Scientist: The target is a Halobacterial output domain-containing protein from Halobacteria, possibly just one domain of it: MTFNRETGTYWAEFDGCALQPAVAVVYAVAEASQTDPLSLPPLQSVLDAEALNALVETNKNSQSQTDITVSFEYADHHVVLKEHGRIVITPPSAENR

The starting binder is a nanobody, numbered sequentially rather than by an antibody scheme: QVQLVESGGGLVQAGGSLRLSCAASGRTSGILFMGWFRQAPGKEREIVGAIARRGGAEYYADSVRGRVTISRDYAQNTVYLQMNSLKPEDTAVYYCAAIARRPGSSSYSGGYLHYWGQGTQVTVSS

Here is the predicted structure of the unmutated complex.
Amino acid sequence: MTFNRETGTYWAEFDGCALQPAVAVVYAVAEASQTDPLSLPPLQSVLDAEALNALVETNKNSQSQTDITVSFEYADHHVVLKEHGRIVITPPSAENR
Amino acid sequence: QVQLVESGGGLVQAGGSLRLSCAASGRTSGILFMGWFRQAPGKEREIVGAIARRGGAEYYADSVRGRVTISRDYAQNTVYLQMNSLKPEDTAVYYCAAIARRPGSSSYSGGYLHYWGQGTQVTVSS
């Protein structure tokens, strides 16, 4: 996971983990915040896995070429989940001082 | 079982803004997300944005990211699409959609039910 100083964001990439994006998000946020993943709130409190699966299945219609970005707030971080296992995490700015 | 009524479409100049609304009735408890799709003449229907019923996660197509915001009104079961910096290529029929779990099955073992509004025309002039 890399930190981008120009944007103040963490960038992570997870190879072939399309089956478990929720796990990848929890671990990425835990690394960005330097906390134990078990101490983070449950991801399902902010991301309905059933809704995500329904949306992904709807978008997998082979006639659609539109990439989807999923964004949400989790553990005080702004999380953007992109295609191909890419995650962008913006830490809380209010506590940077 | 779920009826969707869109409003807010119309003609707008390039660079302008427009807000669409979609009211759901029929009150199915199985709705997983509501959102907006669009179809331009001669093109396939594509997602614009969606919001989950639980958790509030927002989903956007990359082609509109940063120019649209989806939101909901919890009291009215209504979803809004705010569109800014509109371009002529945004001209399309915009459809509200609700995607629900099929009754009597889990979301992982069956397909989903799709509910669609009749569509509202958005035309962006140059």

How does it sit on the target?

Colleague: It has no reliably predicted position there. All the structures and outcomes here are computed, not measured. Each mutant is made from the best design so far, the reference, and compared with it.

Scientist: Does I99E, in CDR3, hurt the nanobody's binding?

Colleague: Yes, it is predicted to hurt. The replacement puts a negative charge where a hydrophobic side chain was, but neither version can be placed with confidence, so no contact explains the loss. The starting design remains the reference.

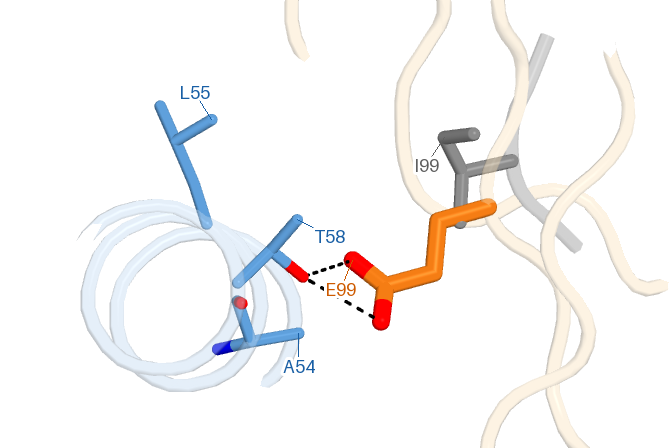
I99E with target A54, L55 and T58, showing the old side chain in gray, the new one in orange and target residues in blue. Throughout, dashed lines are the polar contacts of just the one model drawn; a bond that most other predictions lack is treated as absent in the text.

Scientist: Does S107G+G111D, both in CDR3, make the binder less effective?

Colleague: No, it is predicted to be more effective, and it becomes the reference. A credible pose appears, with the backbone of binder G107 hydrogen-bonding to target N53, while binder D111 finds no lasting partner on the target. Glycine may let the loop bend in a way serine disfavors, but the replacements arrive together, so neither can take the credit.

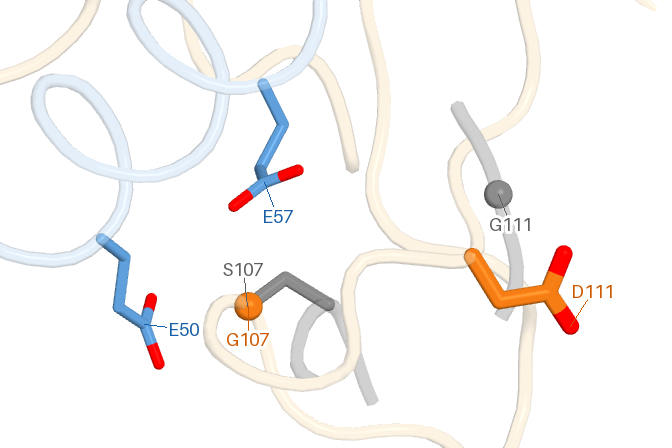
S107G+G111D with target E50 and E57.

Scientist: Would swapping the reference for F33W+H114S improve our hit?

Colleague: No, the prediction is a large setback. In the reference, F33 in CDR1 rests on target A54 and L55, and H114 in CDR3 lies against target T58, all on one helix. The mutant has no dependable pose. Tryptophan might crowd that helix, or serine might be too short to reach it.

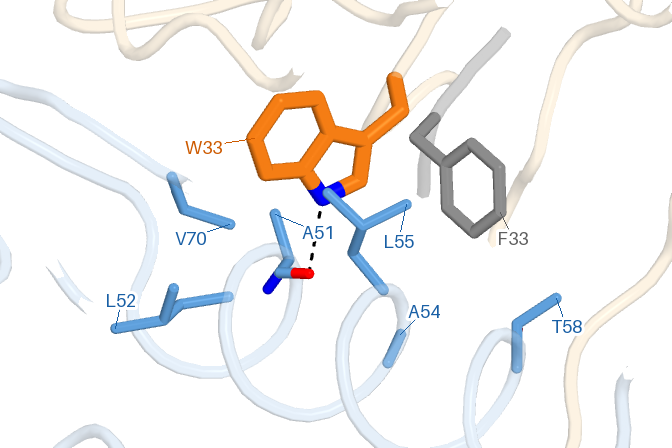
F33W with target A54, L55, T58 and V70.

Scientist: Does A52K, in CDR2, hurt binding?

Colleague: Yes, predicted binding suffers badly. Binder A52 only grazes target A51, and with lysine the pose becomes uncertain. A light contact need not mean spare room, and a long, charged side chain may simply not fit.

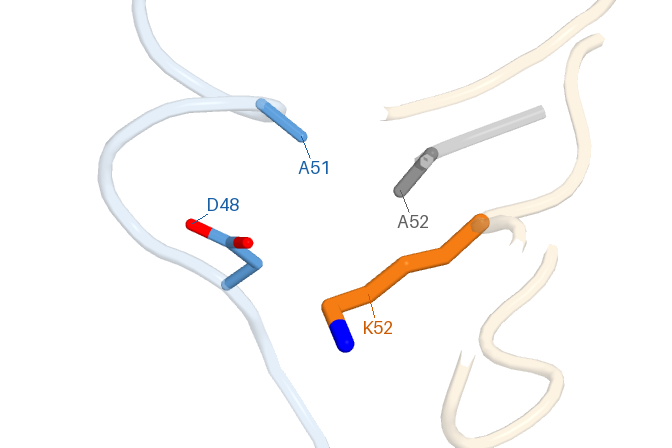
A52K with target D48 and A51.

Scientist: Does A52L leave the binder less effective?

Colleague: Yes, it is predicted to be less effective, though the drop is smaller than with lysine. Again, alanine's light touch on target A51 gives way to an unresolved pose. Leucine is uncharged, which suggests that size is part of the trouble. The binder keeps A52.

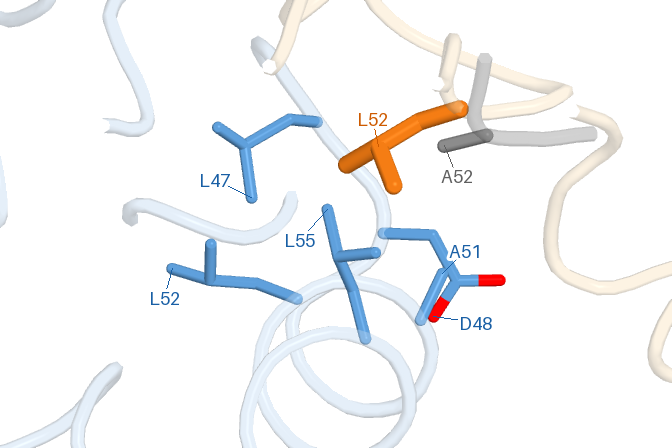
A52L with target D48, A51, L52 and L55.

Scientist: Would moving to Y59L, in CDR2, improve our hit?

Colleague: Yes, it is a predicted improvement and the new reference. Binder Y59 lies against target L52, L55 and V70, whereas leucine keeps L55 and V70 and trades L52 for I68. A branched aliphatic side chain probably fits this hydrophobic patch between helix and strand better than a broad ring does. Binder D62 also comes to rest on target I68. The gain comes despite losses in CDR3, where G107 and Y112 give up their hydrogen bonds to target N53 and H114 leaves target T58.

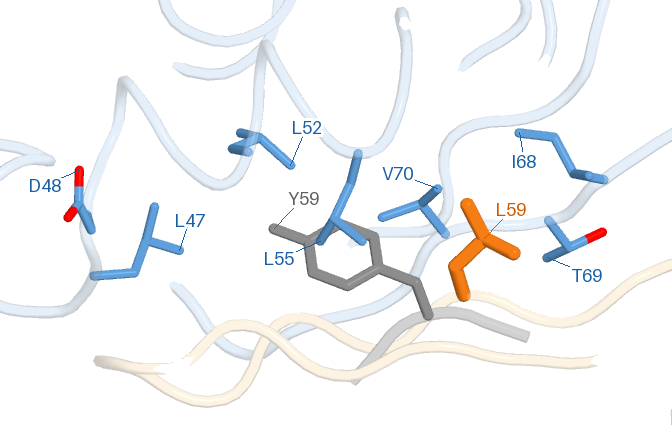
Y59L with target L52, L55, I68 and V70.

Scientist: Does A52S+A57P, both in CDR2, hurt binding?

Colleague: Yes, severely, according to the prediction. In this reference, binder A52 has no persistent contact and binder A57 leans on target F72. The mutant cannot be placed reliably. Serine adds a polar group and proline restricts the backbone, so either might disturb the loop.

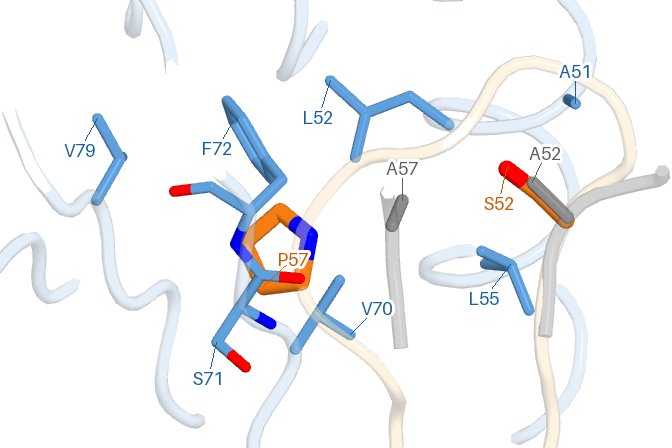
A52S+A57P laid onto the earlier design's pose, with target A51, V70, S71 and F72.

Scientist: Does A57T+E58G+L59Y render the binder less effective?

Colleague: Yes, it is expected to be far less effective. This stretch of CDR2 holds A57 against target F72, the backbone of E58 hydrogen-bonded to that of target S71, and L59 against target L55, I68 and V70. No convincing pose survives. Restoring tyrosine undoes a favorable replacement, though a bulkier threonine or a more flexible glycine could also contribute.

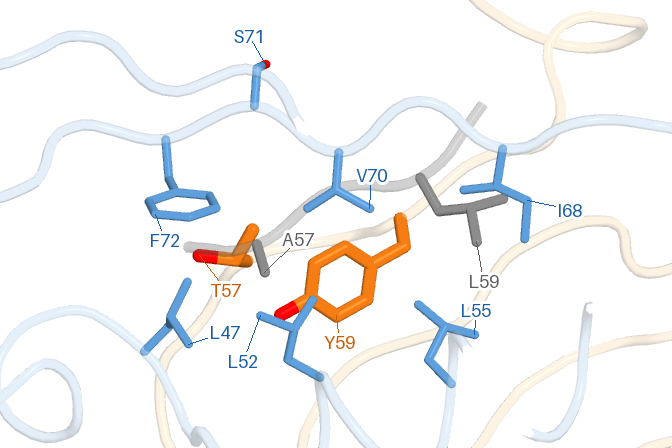
A57T and L59Y with target L55, I68, V70 and F72.

Scientist: Would trading the reference for F33A+G56K+A57P give us a better hit?

Colleague: Yes, a large predicted improvement, and all three replacements are carried forward. The binder shifts on the target. Binder A33 still touches target L55, as phenylalanine did. Where binder G56 only brushed target S71 and F72, K56 lies against target L47 and forms a backbone-to-backbone hydrogen bond with target D48. Binder position 57 leaves target F72, and its new proline ring settles on target L52 and V70.

Elsewhere, binder I47 meets target T66, binder R54 meets target D48, and binder D62 forms a salt bridge with target K82, while binder R65 no longer holds a like charge near that lysine. The contact of binder L32 with target A51 is lost, as is the bond from binder E58 to target S71. A smaller residue at 33 and a stiffer CDR2 may together permit the new seating, but no replacement is isolated, and A57P also appeared in a mutant that fared badly.

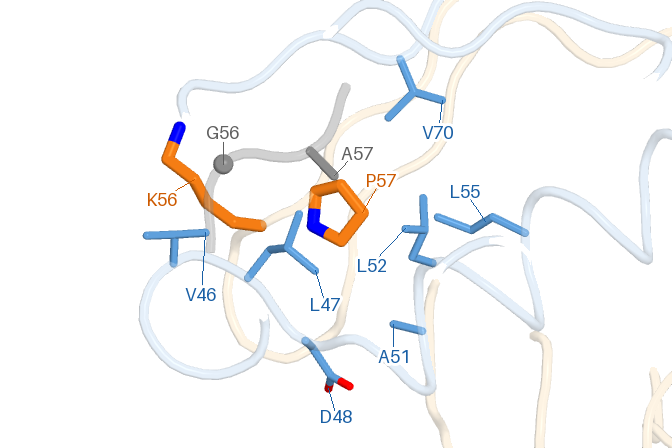
G56K and A57P with target L47, D48, L52 and V70.

Scientist: Does R101Y, in CDR3, hurt binding?

Colleague: No, predicted binding is essentially unchanged. The arginine's salt bridge with target E50 becomes a tyrosine resting against the same residue. Binder L32 gains target A51, binder A50 gains target L55, and binder I99 exchanges target T58 for A54. The added packing may offset the lost charge pair. The reference keeps R101.

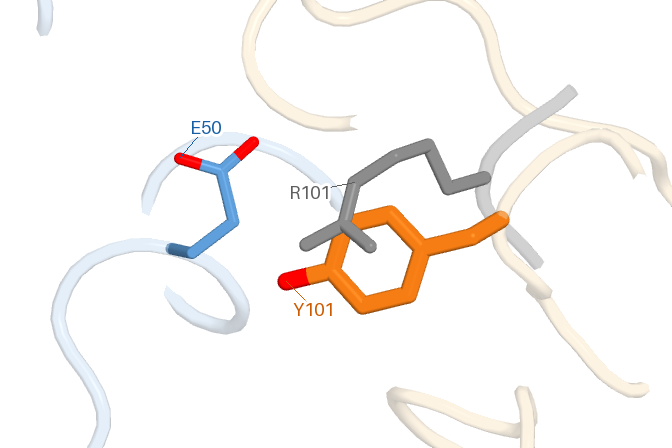
R101Y with target E50.

Scientist: Does L32V, in CDR1, make the binder less effective?

Colleague: No, it is modelled as about equally effective. Leucine touches target E50, and valine touches both E50 and A51. Binder A50 and I99 pick up target L55 and A54 respectively, and binder Y112 hydrogen-bonds to target E50, but binder R54 leaves target D48. The rearrangement brings no clear advantage, so L32 stays.

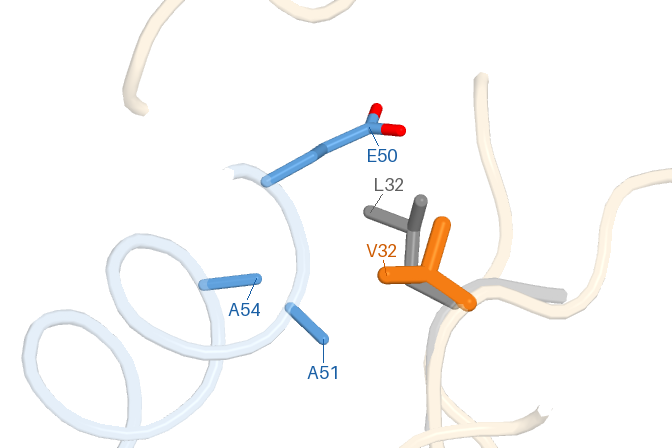
L32V with target E50, A51 and A54.

Scientist: Would switching to Y112F, in CDR3, improve our hit?

Colleague: No, it is a lateral change in the prediction. Tyrosine sits on target A54, while phenylalanine spreads across target N53, A54 and E57. Binder L32 also reaches target A51, and binder H114 hydrogen-bonds to target T58. The hydroxyl seems dispensable, but the reference retains Y112.

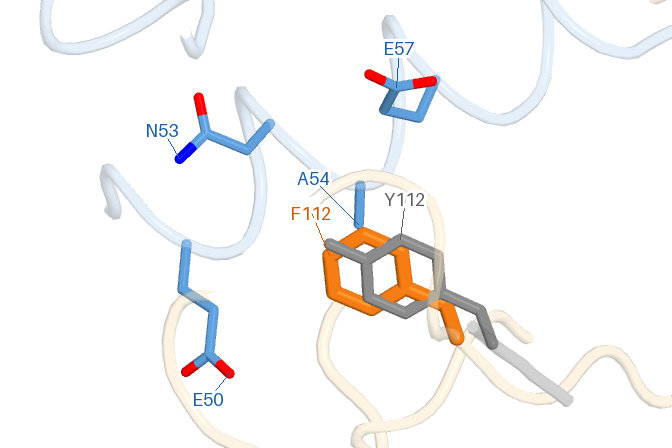
Y112F with target N53, A54 and E57.

Scientist: Does L59Y on its own hurt binding?

Colleague: Yes, the computed loss is large. Leucine nestles among target L55, I68 and V70, and with tyrosine the binder has no trustworthy placement. This mutant isolates the position, and suggests that the shifted interface has little room for the ring the nanobody started with.

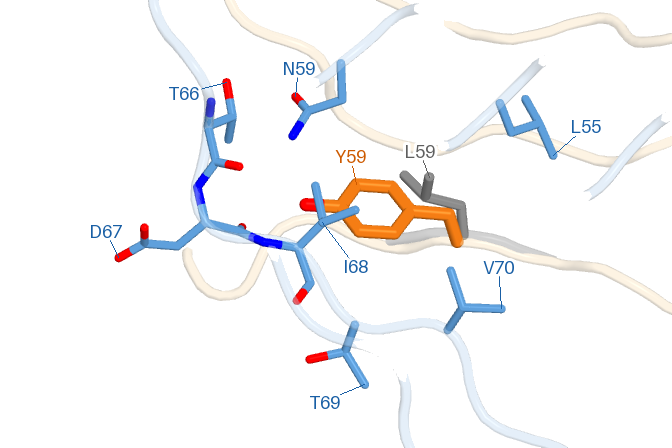
L59Y laid onto the earlier design's pose, with target L55, I68 and V70.

Scientist: Does L59P+R101S+S109N render the binder less effective?

Colleague: Yes, far less effective by prediction. The replacements affect binder L59 on the hydrophobic patch, binder R101 in its salt bridge with target E50, and binder S109, which hydrogen-bonds to target E57. The mutant's pose is unresolved. Proline is a plausible culprit, given how sensitive position 59 is, but the effects cannot be separated.

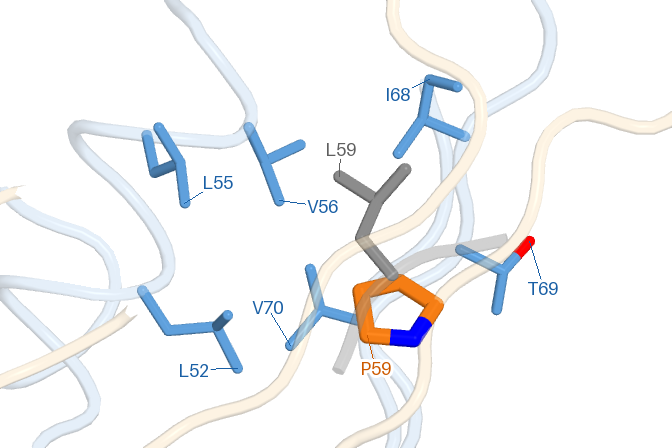
L59P with target L52, L55, I68 and V70.

Scientist: Would taking L59F in place of the reference improve our hit?

Colleague: No, it is a major predicted setback. Phenylalanine still touches target L55 and V70 but misses I68. Binder D62 loses its salt bridge with target K82, although binder H114 gains a hydrogen bond to target T58. Since this ring has no hydroxyl, the problem it shares with tyrosine is probably shape. Hydrophobicity alone does not appear to be enough.

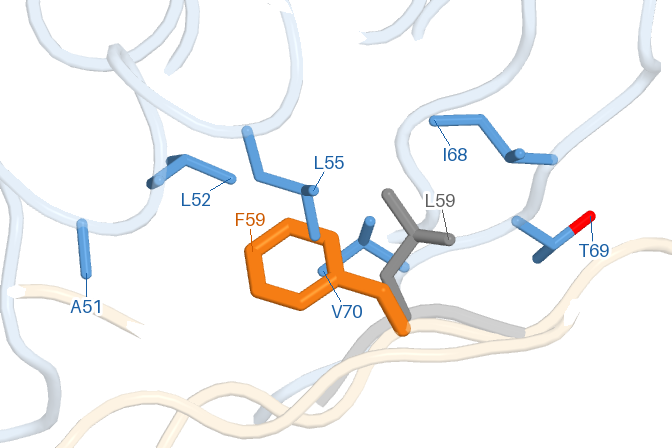
L59F with target L55, I68 and V70.

Scientist: Does L32E+A52W+R101Y hurt binding?

Colleague: Yes, it is predicted to hurt a great deal. In the reference, binder L32 and R101 both engage target E50, and binder A52 skims target D48 and A51. The mutant has no settled pose. R101Y alone was about neutral, so suspicion falls on the others: glutamate could repel target E50, and tryptophan adds bulk where lysine and leucine already fared poorly.

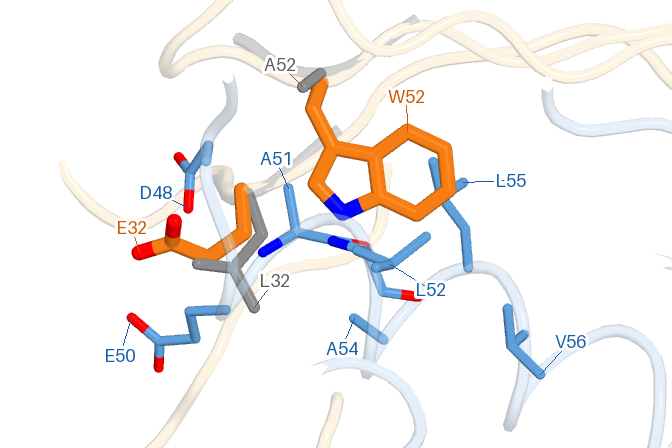
L32E and A52W laid onto the earlier design's pose, with target D48, E50 and A51.

Scientist: Does E58G+L59V leave the binder less effective?

Colleague: Yes, it is expected to be much less effective, so the reference stands. Binder E58 makes only glancing contact with target T69, V70 and S71, while binder L59 covers target L55, I68 and V70. With both replaced, the placement becomes doubtful. Valine may be too short for the patch, or glycine may loosen the backbone that presents it.

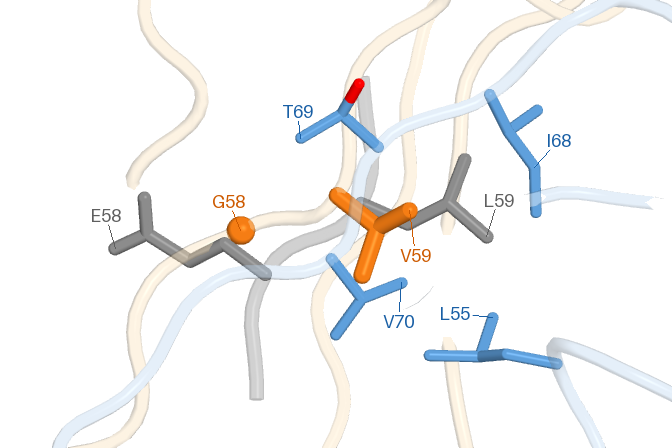
E58G+L59V laid onto the earlier design's pose, with target L55, I68, T69 and V70.

Scientist: Which design comes out best overall?

Colleague: The one carrying F33A+G56K+A57P+Y59L+S107G+G111D. It is predicted to bind far better than the start, with a confidently modelled interface: QVQLVESGGGLVQAGGSLRLSCAASGRTSGILAMGWFRQAPGKEREIVGAIARRGKPELYADSVRGRVTISRDYAQNTVYLQMNSLKPEDTAVYYCAAIARRPGSSGYSGDYLHYWGQGTQVTVSS

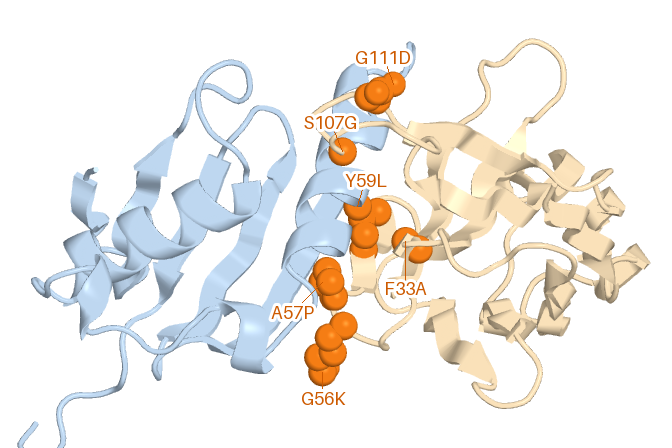
The whole final complex, with the target in pale blue, the binder in pale orange and side chains that differ from the start as orange spheres.

Scientist: So what does this target want from a binder?

Colleague: The predictions favor compact, nonaromatic side chains on the hydrophobic surface formed by target L52, L55, I68 and V70. Leucine at binder position 59 has the clearest support. Binder A33, K56 and P57 are favored as a set, with K56 extending the interface to target L47 and D48, and binder G107 and D111 are supported only as a pair.

Polar contacts surround that center. The backbones of framework Y60 and D62 pair with those of target T69 and D67 respectively, and the acidic side chain of D62 bridges to target K82, despite lying near target D67 and E83. CDR3 follows the helix, with I99 on target L55 and T58, S109 bonded to target E57, and H114 on target T58. The edge near target E50 and A54 looks tolerant: taken singly, valine at binder 32, tyrosine at 101 and phenylalanine at 112 each make little difference.

The predictions argue against aromatic rings at binder 59 and larger side chains at binder 52, where alanine is retained. Proline or valine at 59 and glycine at 58 also look risky, though that evidence comes only from combined replacements.